Client: The target is a DUF2087 domain-containing protein from Bacillaceae, with this sequence: MTNPQDEIKGFFNEKGQLKSWPAKRSKKLIAVNFLAGKFAEGRTYSEKEVNAILDEWHLFGDSALLRRELFENKWLDRTLDGSQYWKKGSNV

The starting binder is a nanobody: QVQLQESGGGLVQAGGSLRLSCVASGRTFSDNIMVWFRQAPGKERKFVAAIFEGATLYAESVKGRFTISRDNAKNTVHLQMNSLKPEDTAVYYCHSVDLSTRVEYWGKGTQVTVSS

Where do they meet?

Consultant: The site includes the target's helical stretch from Arg25 to Phe34, a loop holding Phe11 and Phe12, and the area around Trp75. Numbering runs sequentially along each chain, without an antibody scheme. All structures and binding effects here are computed and would need experimental confirmation.

Client: Each step edits the running best. Can F52W/R102N be regarded as beneficial?

Consultant: No, it is predicted to be detrimental. Phe52 in CDR2 rests on target Ser26, Leu29 and Ile30, while Arg102 in CDR3 lies against target Trp75 and hydrogen-bonds to the Lys74 backbone. With both replaced, no reliable pose emerges, and either edit could be responsible.

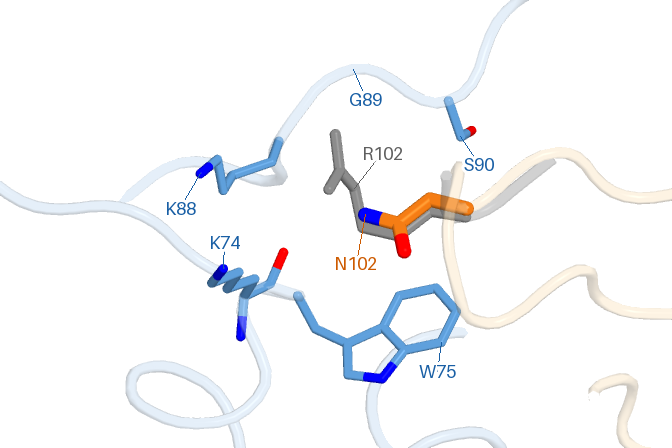
R102N overlaid on the earlier pose near Lys74 and Trp75, with the old side chain gray, the new one orange and target residues blue. Here and below, any dashes link polar atoms that lie close in one sampled model; only those that persist from model to model count as bonds in the text.

Client: Characterise the binding outcome of E104D.

Consultant: Predicted binding is essentially unchanged. Glu104 in CDR3 only grazes target Trp75, and the shorter aspartate makes no lasting contact, so little seems at stake.

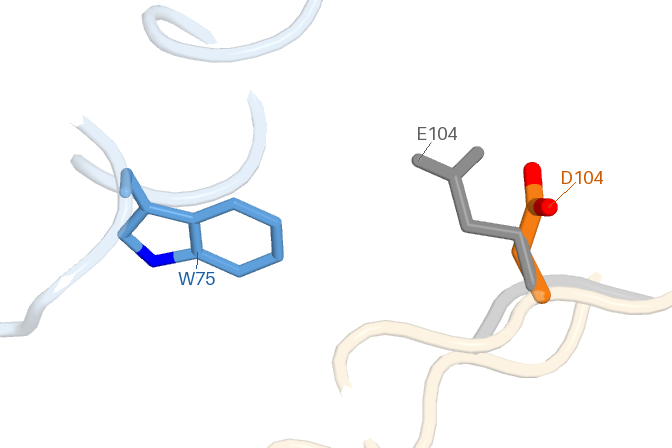
E104D with target Trp75.

Client: Would F52S be worth keeping?

Consultant: No, predicted binding declines, and the pose becomes uncertain. Small, polar serine probably cannot replace the ring's cover over target Leu29 and Ile30.

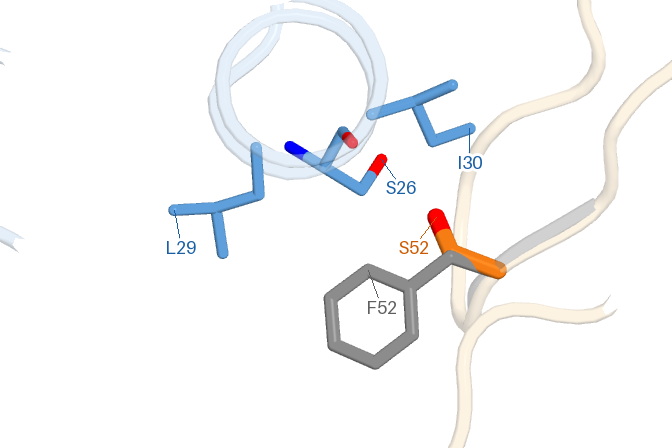
F52S overlaid on the earlier pose, with target Ser26, Leu29 and Ile30.

Client: Is I33R beneficial?

Consultant: No, it is computed to be detrimental. Ile33 in CDR1 sits against target Ile30 and Asn33, and arginine gives no dependable pose. A long, charged side chain probably suits this partly nonpolar spot poorly.

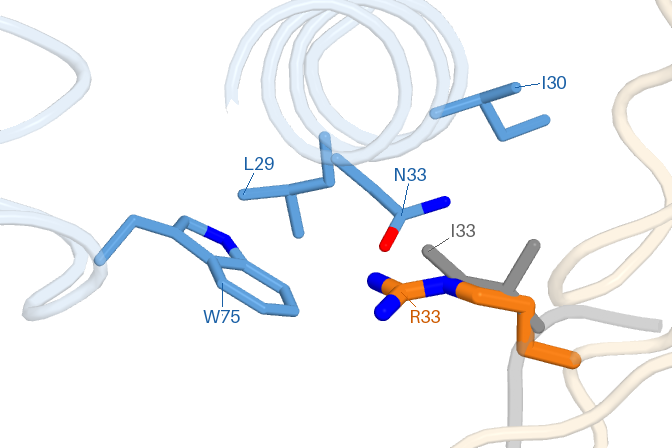
I33R overlaid on the earlier pose, with target Leu29, Ile30 and Asn33.

Client: What is the outcome of V35T?

Consultant: Improved binding is predicted, so it joins the running best. Threonine adds a hydroxyl at similar size, but neither residue at this CDR1 position touches the target consistently, so the contacts do not explain the gain.

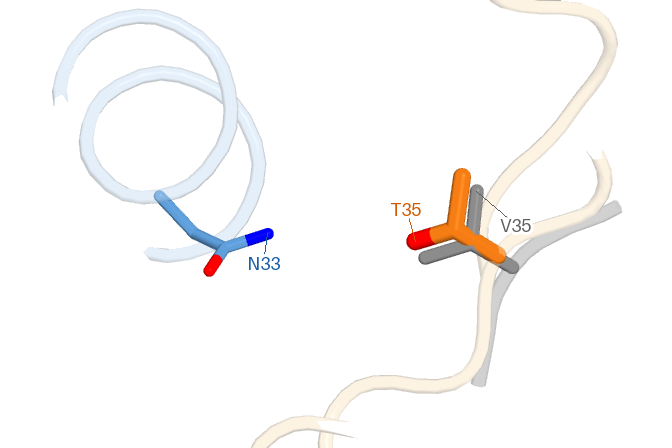
V35T with target Asn33.

Client: Would V103R be worth adopting?

Consultant: Not especially; predicted binding barely changes. Valine and arginine at this CDR3 position both lean on Val92 at the target's tip, where there may be room for a charge to reach solvent.

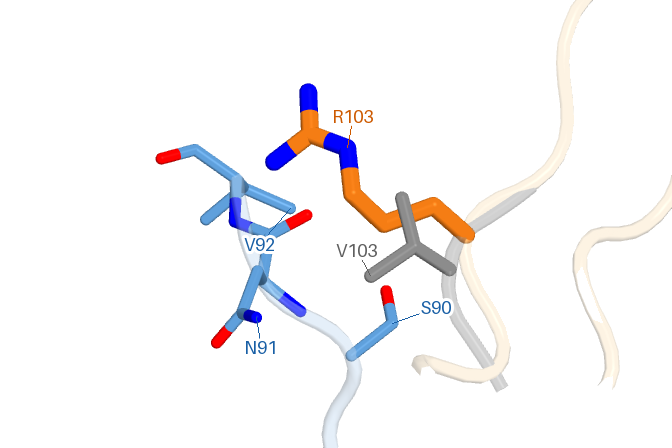
V103R with target Ser90, Asn91 and Val92.

Client: Does T101S/R102L help engage the target?

Consultant: No, it is predicted to be strongly detrimental. In the running best, CDR3's Thr101 shares a backbone hydrogen bond with target Asn91, and Arg102 rests on target Trp75. The variant has no trustworthy pose. Losing the long, basic side chain may matter, but neither edit is isolated.

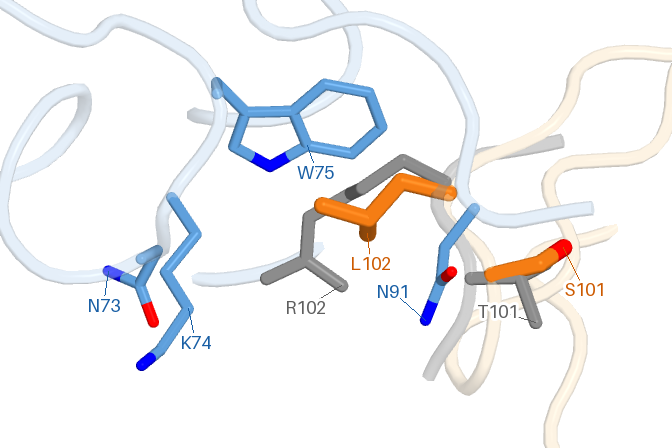
T101S/R102L overlaid on the earlier pose, with target Lys74, Trp75 and Asn91.

Client: Characterise the outcome of R102Y.

Consultant: Impaired binding is predicted. Tyrosine keeps the contact with target Trp75, adds one with Lys74 and hydrogen-bonds to the Asn73 backbone. However, binder Thr101 loses its backbone bond to target Asn91. The rigid ring may shift the loop at a cost the new contacts do not repay.

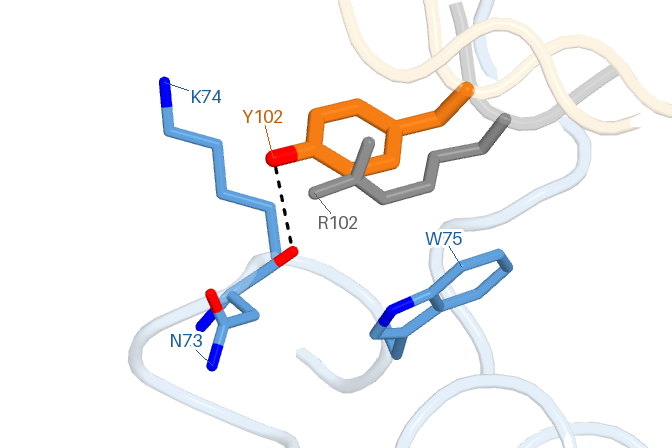
R102Y with target Asn73, Lys74 and Trp75.

Client: Would L57Y/T101R/R102G be worth keeping?

Consultant: No, predicted binding declines sharply, with no settled pose. Leu57 in CDR2 nestles among target Phe11, Phe12, Lys27 and Ile30, where tyrosine may be too bulky. Glycine also removes the side chain that meets target Trp75, and position 101 gains a charge, so the causes cannot be separated.

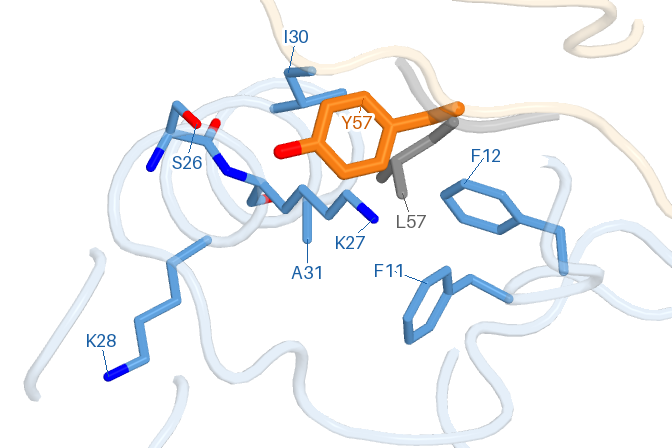
L57Y overlaid on the earlier pose, with target Phe11, Phe12, Lys27 and Ile30.

Client: Can T35L/E53F/Y58F be regarded as beneficial?

Consultant: No, it is computed to be very detrimental, and the pose is unresolved. In CDR2, Glu53 forms a salt bridge with target Arg25 that phenylalanine cannot make, while Tyr58 only brushes the target's Lys9 to Phe12 loop. The lost bridge is one suspect, and replacing the helpful Thr35 is another.

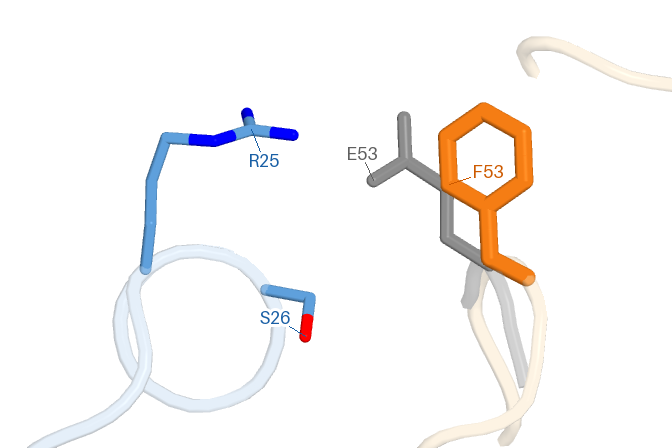
E53F overlaid on the earlier pose, with target Arg25 and Ser26.

Client: What is the outcome of E53F/Y58M/V103L?

Consultant: Greatly impaired binding is predicted, again without a reliable pose. Binder Thr35 stays this time, but the bridge to target Arg25 is again removed. That strengthens the suspicion about E53F, though the edits facing target Phe12 and Val92 could contribute.

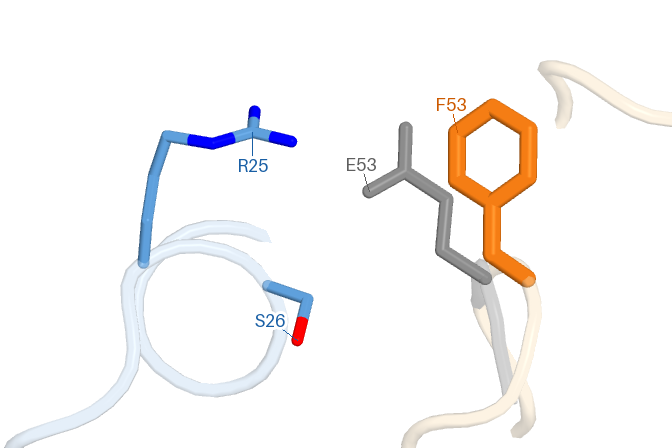
E53F from this combination overlaid on the earlier pose, with target Arg25 and Ser26.

Client: Should V97Y/T101S be kept?

Consultant: No, predicted binding declines, and the placement is uncertain. Val97 in CDR3 fits against target Trp75, where a tyrosine might crowd the interface. The smaller serine beside target Asn91 could also play a part.

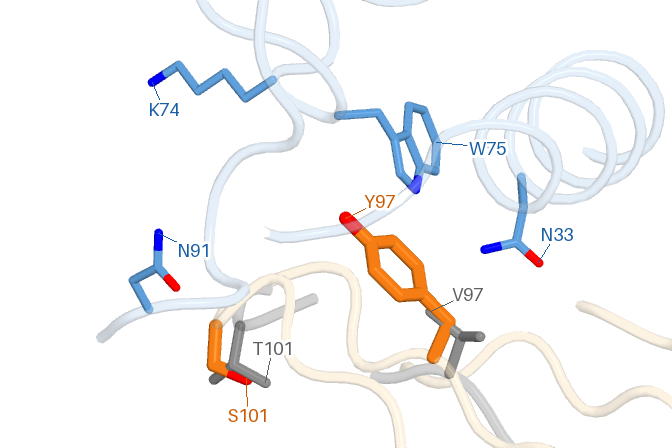
V97Y/T101S with target Asn33, Trp75 and Asn91.

Client: Is I33K beneficial?

Consultant: No, it is predicted to be strongly detrimental. Like arginine, lysine yields no credible pose in place of isoleucine's contacts with target Ile30 and Asn33. Both results suggest that a long, positive side chain is unwelcome here.

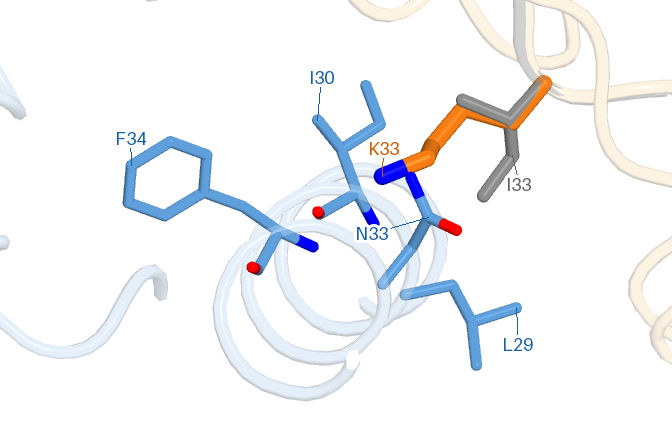
I33K overlaid on the earlier pose, with target Ile30, Asn33 and Phe34.

Client: Characterise the outcome of I51W/T101Y/R102F.

Consultant: Severely impaired binding is predicted, with no dependable pose. Ile51 in CDR2 scarcely reaches target Ile30, so tryptophan might disturb the nanobody itself. The other rings replace residues lying against target Asn91 and Trp75. Excess bulk is plausible, but no single edit can be blamed.

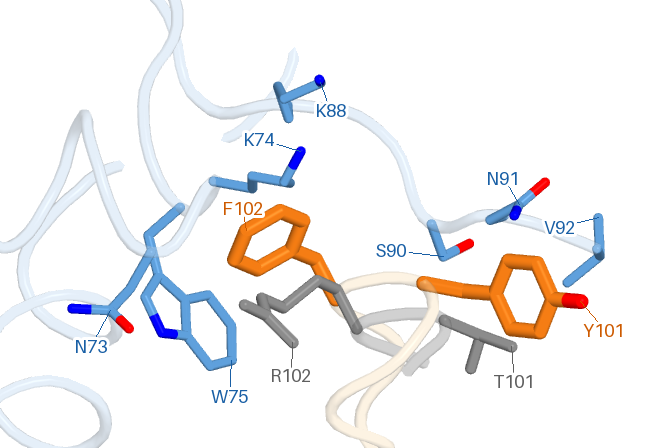
T101Y/R102F overlaid on the earlier pose, with target Lys74, Trp75 and Asn91.

Client: Would Y58M/L99P be worth keeping?

Consultant: Yes, predicted binding improves greatly, and both edits join Thr35 in the running best. Met58 grazes only target Phe12, where tyrosine skimmed the Lys9 to Phe12 loop. In CDR3, Pro99 lightly touches target Asn73 and Trp75, where leucine brushed Leu29 and Trp75.

More changes elsewhere. Binder Glu60 loses its backbone bond to target Phe12 and its salt bridge to Lys19, but meets Glu14. Binder Lys63 trades packing on target Ile8 for a hydrogen bond to its backbone, and binder Arg102 reaches target Lys88. Proline may stiffen CDR3 helpfully, but the contacts do not clearly explain the gain or divide the credit. Y58M also appeared in an unfavorable combination, so its partners matter.

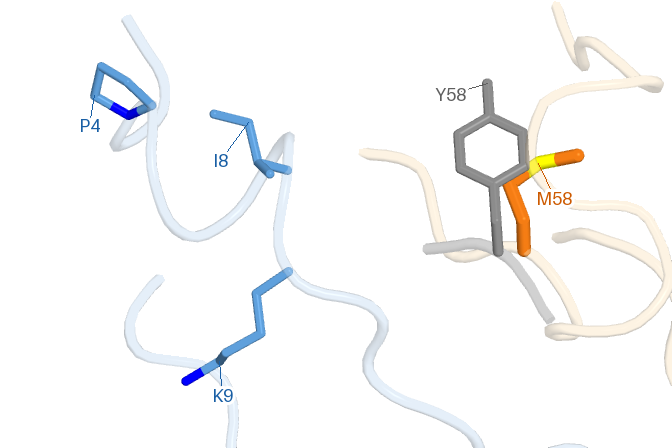
Y58M with target Pro4, Ile8 and Lys9.

Client: Can L57M/T101S/R102K be regarded as beneficial?

Consultant: Yes, it is predicted to be beneficial, and all three carry forward. Flexible, nonpolar Met57 keeps leucine's contacts with target Phe11, Phe12, Lys27 and Ile30. Ser101 loses the backbone bond to target Asn91 and only skims it and Ser90, so that bond appears dispensable here.

Arg102 had been hydrogen-bonding to the backbones of target Lys74 and Gly89. Lys102 bonds to the Asn73 backbone instead, stays against Lys74, Trp75 and Ser90, and leaves Lys88, perhaps easing repulsion between positive charges. No edit can be credited alone.

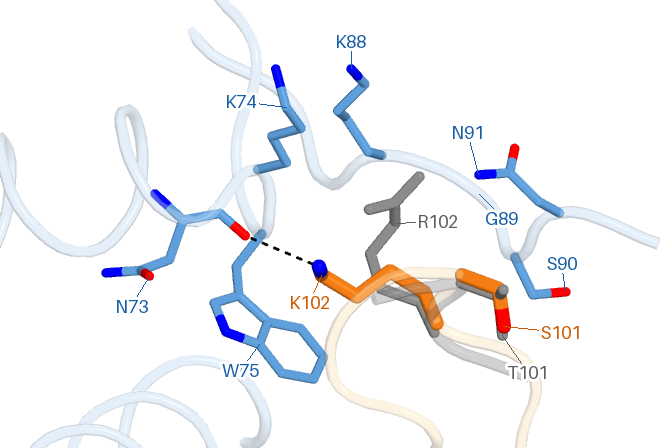
T101S/R102K with target Asn73, Lys74, Trp75, Ser90 and Asn91.

Client: Which design is best overall?

Consultant: The one carrying V35T/L57M/Y58M/L99P/T101S/R102K, which has a confidently modelled interface and is predicted to bind far better than the start: QVQLQESGGGLVQAGGSLRLSCVASGRTFSDNIMTWFRQAPGKERKFVAAIFEGATMMAESVKGRFTISRDNAKNTVHLQMNSLKPEDTAVYYCHSVDPSSKVEYWGKGTQVTVSS

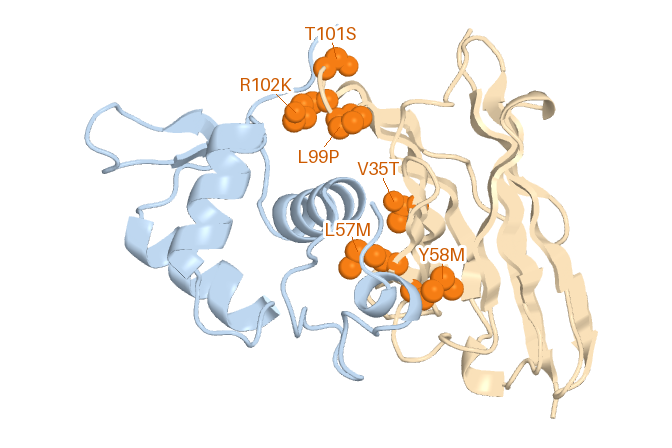
The whole final complex, with the target pale blue, the binder pale orange and side chains that differ from the start as orange spheres.

Client: What does this target want from a binder?

Consultant: The predictions favor nonpolar cover for its helix and neighboring loop. That means the binder's Phe52 ring over target Leu29 and Ile30, small Ala50 against Ile30, leucine or methionine at 57 beside Phe11 and Phe12, and framework Phe47 against Phe12 and Phe34. Binder Ile33 is favored beside target Asn33.

Around target Trp75, they favor compact Val97 and a long, basic residue at 102 that can reach backbone carbonyls. Acidic Glu53 opposite target Arg25 looks worth preserving, though it is never changed alone. Binder Thr35 and the Met58/Pro99 pair help despite little direct contact.

They disfavor arginine or lysine at binder position 33, serine at 52 and tyrosine at 102. Every combination that introduces a larger aromatic side chain also fares worse in the predictions, although the individual causes remain uncertain.